# Side-chain changes in a minibinder for a FidL-like membrane protein

The starting design was a 64-residue minibinder modelled against a FidL-like membrane protein from Enterobacteriaceae.

Target sequence: MKNKSCYLALAITAGIVVSIYAYTQIKPAFAFTKEMSCQSRHTLIHDNLTLDVNYGFTFGNHQGELTIHGVATENNQHAQIRRIVSFSYAKNSGVYILHSQRLESLSGDESDESSVNAHFPAFFYETGKDTLVKIERDKFNTPVIYMQMMPVFYCKTFS

Starting binder: LKNYRLEKYISKLPVEVNGKTIELPIKYVAYLGLDDDVLDEMAKNLDETERVFRKAFKENGVLD

Backbone model:
């Protein structure tokens, strides 16, 4: 039955093509939900406050971590910042919504004893808080992370 | 009826341009006191911040 064999071959071929196409359309979005680790550093200056902070981002499988490690200097007083924010995330209308699930204050963290938290989104220092993120890549494939209330994170990956 | 205020910050941001690391001083405005119950305003601040930093990145050859 040549017509049955031809129909079966076309159906298999169509299924393979659809599967490859679906994979290629999902892969770029999945690559952002696949494990991605990068670090960004910047210095913020506001009045007499200077924040010199290194931010580590890890994204994977709808879960992530934000590591915050640096020094706040205000009125010649220094405060160490050493925290990890564990979060979930989902994409909504071209924007990622990150939801803080757990906070860890590492040894030597002094952020709660200072006014530094007021300069961060609540996502950085309270559980159950949302923040909005957009992610793109520059011409060297470096993640560029935009977040409300924060400067951009030029977030260099390590291989 | 907003309980947030606008504050000016200067960010000093190391970026890669033509194989060299340079430090960009970029001024931006943050909405202090926003919480996640005001998603439209959070999105507005995100878009404004994105525009400011994308412009600076394009002017300095970081983005196309």
């Amino acid at each position: 039955m040549k017509n049955k064999s031809c129909y079966l071959a076309l159906a298999i071929t169509a299924g393979i093509v659809v599967s490859i196409y679906a994979y290629t359309q999902i892969k770029p979005a999945f690559a952002f939900t696949k494990e991605m680790s990068c670090q960004s550093r910047h210095t913020l200056i506001h009045d007499n406050l200077t924040l010199d902070v290194n931010y580590g981002f890890t994204f994977g499988n709808h879960q992530g971590e934000l590591t915050i490690h640096g020094v706040a200097t205000e009125n010649n007083q220094h405060a160490q910042i050493r925290r990890i924010v564990s979060f979930s995330y989902a994409k909504n209308s071209g924007v990622y919504i990150l939801h803080s699930q757990r906070l860890e204050s590492l040894s030597g963290d002094e952020s709660d004893e200072s006014s530094v938290n007021a300069h961060f989104p609540a996502f950085f220092y309270e559980t159950g808080k949302d923040t909005l993120v957009k992610i793109e890549r520059d011409k060297f494939n470096t993640p560029v992370i935009y977040m409300q209330m924060m400067p951009v994170f030029y977030c260099k990956t390590f291989s | 009826l907003k309980n947030y205020r606008l504050e000016k910050y200067i960010s000093k941001l190391p970026v890669e341009v033509n194989g060299k690391t340079i430090e960009l001083p970029i001024k931006y405005v943050a909405y202090l006191g926003l919480d996640d119950d005001v998603l439209d305003e959070m999105a507005k601040n995100l878009d404004e911040t994105e525009r400011v930093f994308r412009k600076a990145f394009k002017e300095n050859g970081v983005l196309d």

The binder's first strand ran alongside a target strand, with I10 and K12 making backbone hydrogen bonds to target I45 and T43. Its second strand rested against target L44, M149 and P151. Its helix laid L46, F53 and F57 on a largely hydrophobic surface including target L132, Y146 and V152, flanked by salt bridges to target K134 and E136.

All structures and binding effects described here were computed, and none has been tested experimentally.

## 1. E7Y and P14D

In the first strand, E7 hydrogen-bonded to target H46, and P14 lay against target R41. Predicted affinity was essentially unchanged, so the starting design remained the running best.

The pose shifted, however. Y7 reached target M149 and M150, while D14 and S11 took over the backbone pairing with target T43 and I45. Replacing proline frees a backbone NH, which may have allowed this different strand register.

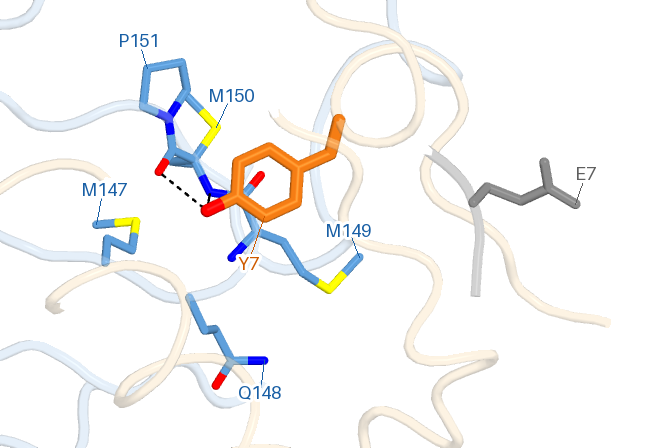
E7Y near target M149 and M150, with the old binder laid onto the new pose (old side chain gray, new one orange, target residues blue). Dashes in these pictures mark polar contacts in a single prediction; the description keeps to bonds found in a majority of the models.

## 2. I10N and L46W

I10 paired with the backbone of target I45, while the helix residue L46 nestled among target L132, K134, Y146, M147 and Q148. The combination was computed to be highly unfavorable and was dropped.

No reliable pose emerged. Tryptophan may have been too bulky for the leucine site, and asparagine suits strands less well than isoleucine, so either could have been responsible.

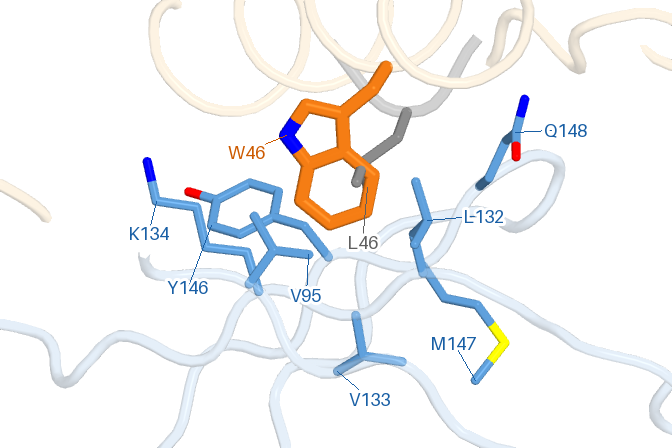
L46W among target L132, K134, Y146, M147 and Q148.

## 3. L32V and D36S

L32, in the second strand, touched target M149. The loop residue D36 hydrogen-bonded to the backbone of target D130, close to its negative charge. The modelled interaction got stronger, and this design became the running best.

V32 kept the M149 contact, and S36 lay against target K129. Binder V17 and F57 gained contacts with target F140 and Y146. Valine's strand preference or reduced charge repulsion might have contributed, but the two effects could not be separated.

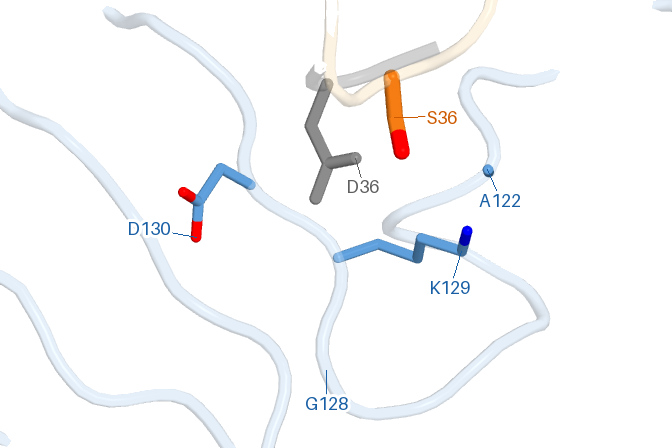
D36S beside target K129 and D130.

## 4. L34H and R54Q

The loop residue L34 only grazed target Q148, whereas R54, on the helix, formed a salt bridge with target E136 and leaned on Y146. Predicted affinity was much lower, and neither substitution was kept.

H34 found no stable partner, and Q54 merely brushed Y146. Glutamine lacks arginine's charge and reach, making the lost salt bridge the likelier cause.

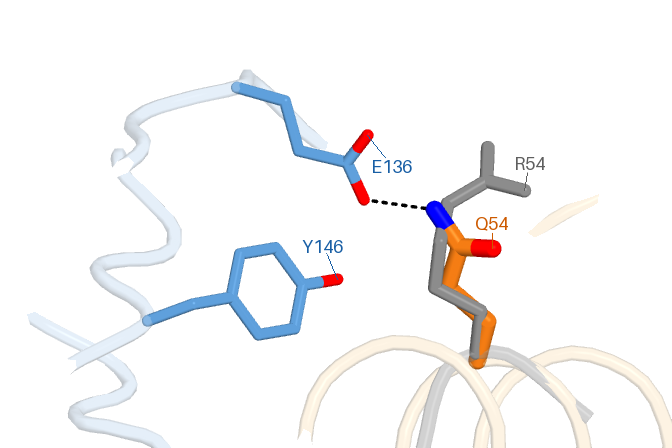
R54Q near target E136 and Y146.

## 5. K12Q and F53L

K12 paired with the backbone of target T43 and touched I45. On the helix, F53 covered target P151 and V152. Together the substitutions were expected to hurt badly, so the running best stood.

The complex could not be modelled with confidence. Glutamine can make the same backbone bonds as lysine, which cast more suspicion on the loss of the broad aromatic ring at position 53.

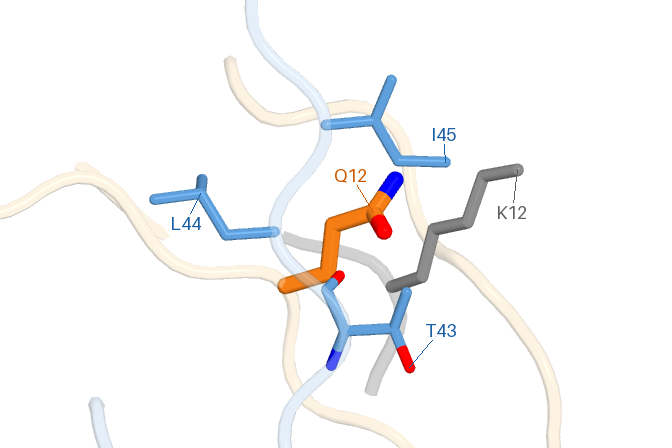
K12Q beside target T43, L44 and I45.

## 6. K12H and R54M

This design changed K12, next to target T43 and I45, together with R54, the partner of target E136. The modelled interaction got far weaker, and both substitutions were discarded.

H12 preserved the strand pairing, but M54 had no salt bridge and hardly reached target Y146. As in design 4, the result suggested that position 54 needed its positive charge, although it was never changed alone.

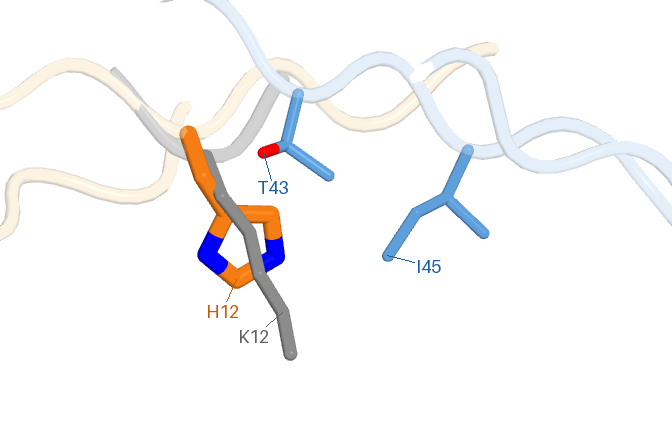
K12H against target T43 and I45.

## 7. I10T and S36E

I10 was backbone-bonded to target I45, and S36 rested on target K129. The pair was computed to be unfavorable and was not carried forward.

T10 retained the backbone bond, while E36 made no lasting contact despite the nearby lysine. Binder V17 also left target F140. These small losses did not establish which substitution mattered.

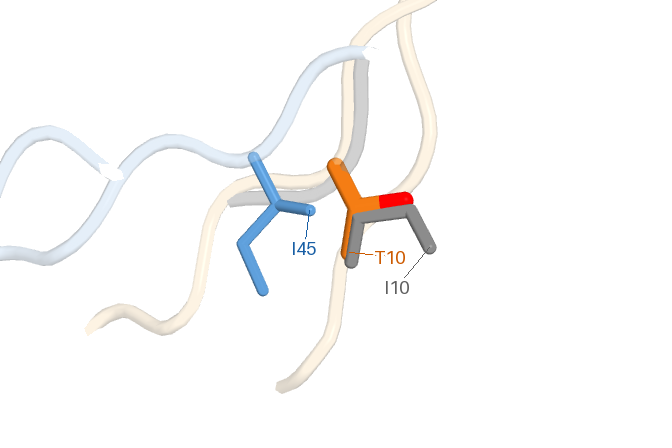
I10T alongside target I45.

## 8. S36D and M42Q

S36 touched target K129, and the helix residue M42 touched target L132. Predicted affinity stayed about level, leaving design 3 as the running best.

D36 recovered its hydrogen bond to the backbone of target D130, and Q42 contacted target L132 and Q148. Position 42 apparently tolerated a polar side chain. Unless Q42 was compensating, aspartate at 36 cost little, which weakened the charge explanation for design 3.

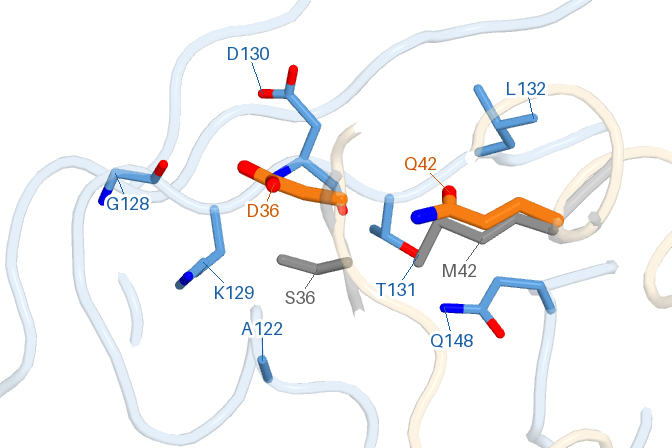
M42Q and S36D near target K129, D130, L132 and Q148.

## 9. P14E and N18I

P14 lay against target R41 and H42, and the loop residue N18 against target F140. Predicted affinity fell sharply, so both were left as they had been.

I18 still touched F140, but E14 paired with target T43 and the pose shifted, costing binder E7 and Y9 their hydrogen bonds to target H46 and H119. Proline probably helped fix the register. Since design 1 also shifted without a penalty, slippage alone did not explain the drop.

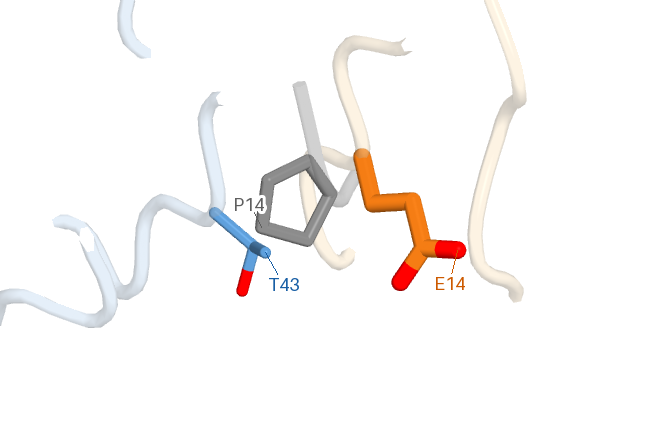
P14E beside target T43, with the old binder laid onto the new pose.

## 10. S36W and L46S

S36 sat by target K129, and L46 filled the space between target L132, K134, Y146 and M147. These substitutions were expected to hurt and were set aside.

W36 had no consistent contact, and S46 touched only target Q148. Binder A30 and V32 also lost target M149. Serine was probably too small and polar to replace leucine's hydrophobic packing.

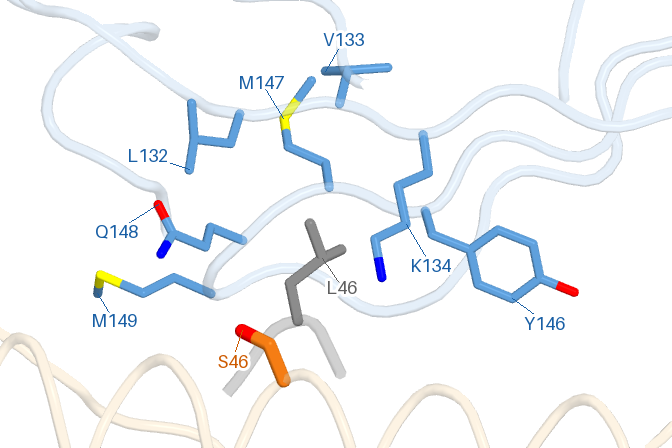
L46S near target L132, Y146, M147 and Q148.

## 11. Y31T and F53M

Y31, in the second strand, made a backbone hydrogen bond with target Q148, while F53 lay over target P151 and V152. The modelled interaction weakened greatly, and the design was abandoned.

As in design 5, replacing F53 coincided with the absence of a credible pose. Flexible methionine may have been a poor stand-in for a flat ring, though Y31T could also have contributed.

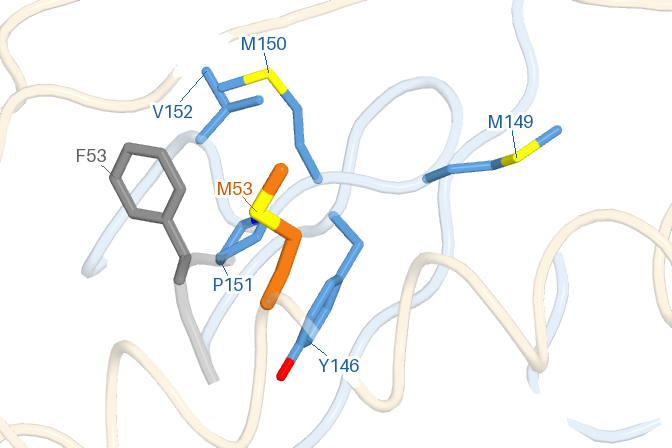
F53M near target Y146, P151 and V152.

## 12. V32E and F57E

V32 contacted target M149, and the helix residue F57 sat on target V144, Y146 and V152. The result was computed to be strongly unfavorable, and neither glutamate was retained.

No dependable pose was found. Both substitutions put charge where nonpolar surfaces had met, which probably carried a steep cost for shedding water.

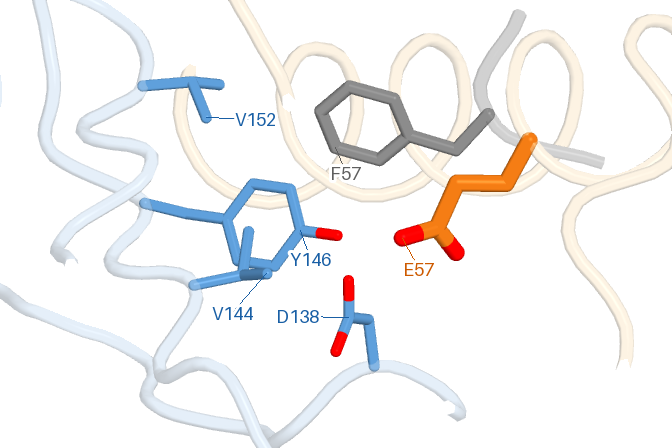
F57E near target D138, V144, Y146 and V152, with the variant laid onto the earlier design's pose.

## 13. K12I and Y28V

K12 paired with target T43 and touched I45, while Y28, in the second strand, spanned target L44 and P151. Predicted affinity was lower, so the running best did not change.

I12 kept the backbone bond but lost the I45 contact, and V28 no longer held against the target. Valine was likely too short to do tyrosine's job, although both positions gave up packing.

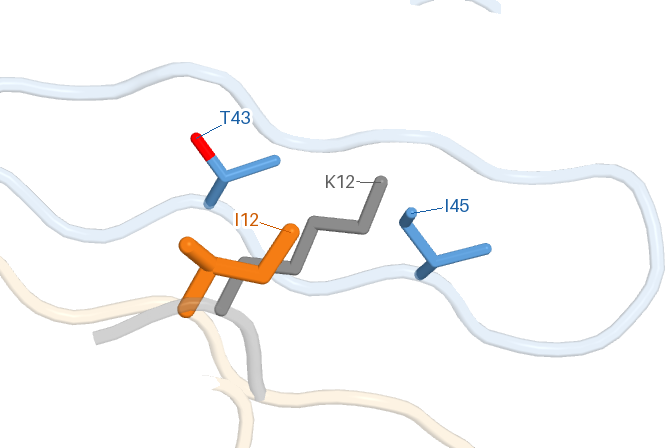
K12I beside target T43 and I45.

## 14. S36D and L63S

S36 lay against target K129, and L63, near the binder's C-terminus, against target D138. This pair was expected to hurt substantially and was not adopted.

D36 again bonded to the backbone of target D130, close to its like charge. S63 lost steady contact, and binder E16 lost its salt bridge to target K156. Because S36D had been tolerated in design 8, L63S was the stronger suspect, perhaps because leucine steadied the tail.

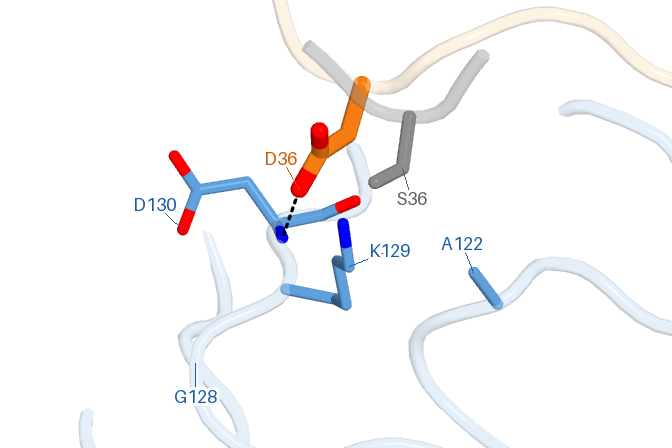
S36D next to target K129 and D130.

## 15. K8R and N45D

K8, in the first strand, skimmed target I45 and H46, while N45, on the helix, hydrogen-bonded to target Q148. The modelled interaction got weaker, and both substitutions were dropped.

R8 and D45 made the same contacts as their predecessors, so the contacts offered no explanation.

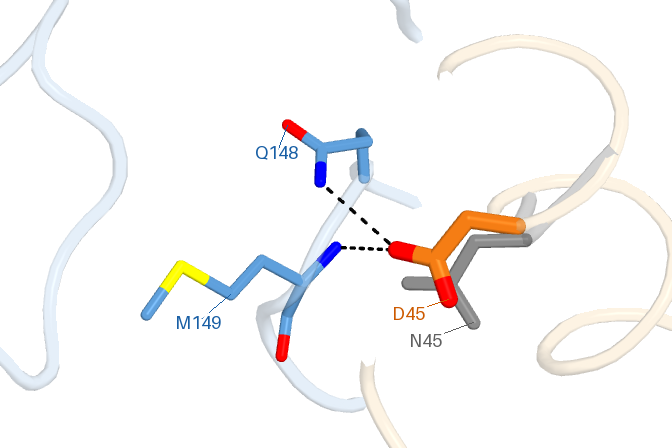
N45D by target Q148 and M149.

## 16. L13I and Y31R

L13, in the first strand, touched target H42 and Y154, and Y31 made its backbone hydrogen bond with target Q148. The combination was computed to be favorable and became the running best.

Both new residues made only glancing contacts: I13 around target H42 and Y154, and R31 with target M149. However, binder Y9 gained packing against target L44 and H119, and S11 against target P151. Isoleucine's strand preference may have improved how the strand sat, but neither substitution was tested alone.

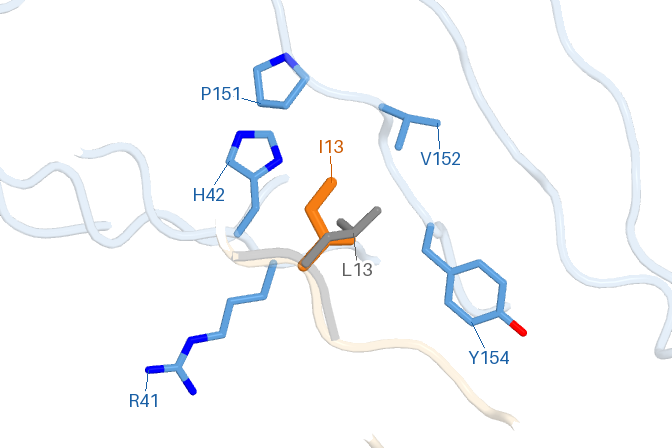
L13I near target R41, H42, P151, V152 and Y154.

## What this target wants from a binder

The best design overall was design 16, carrying L13I, Y31R, L32V and D36S. Its interface was modelled with confidence, and its predicted affinity was much higher than at the start.

Final binder: LKNYRLEKYISKIPVEVNGKTIELPIKYVARVGLDSDVLDEMAKNLDETERVFRKAFKENGVLD

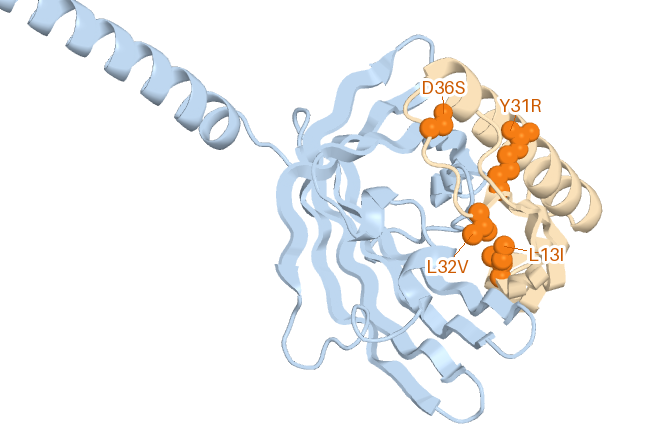
The final complex, with the target pale blue, the binder pale orange and side chains that differ from the start as orange spheres.

Substitutions came in pairs, so preferences at single positions remain inferences. The predictions favored a binder strand paired with target T43 and I45 through positions 12 and 10, with proline retained at 14 and β-branched side chains at 13 and 32.

They also favored keeping the hydrophobic contacts: a medium-sized leucine at 46 against target L132 and Y146, aromatic rings at 28, 53 and 57 around target P151 and V152, and leucine at 63. At the edge, arginine at 54 suited target E136, while binder D47 and E50 complemented target K134, though those two were never varied.

Binder positions 31, 36 and 42 appeared to allow some variation. The models argued against shrinking the aromatic side chains, making position 46 much larger or smaller, neutralizing position 54, or placing charge on the hydrophobic face.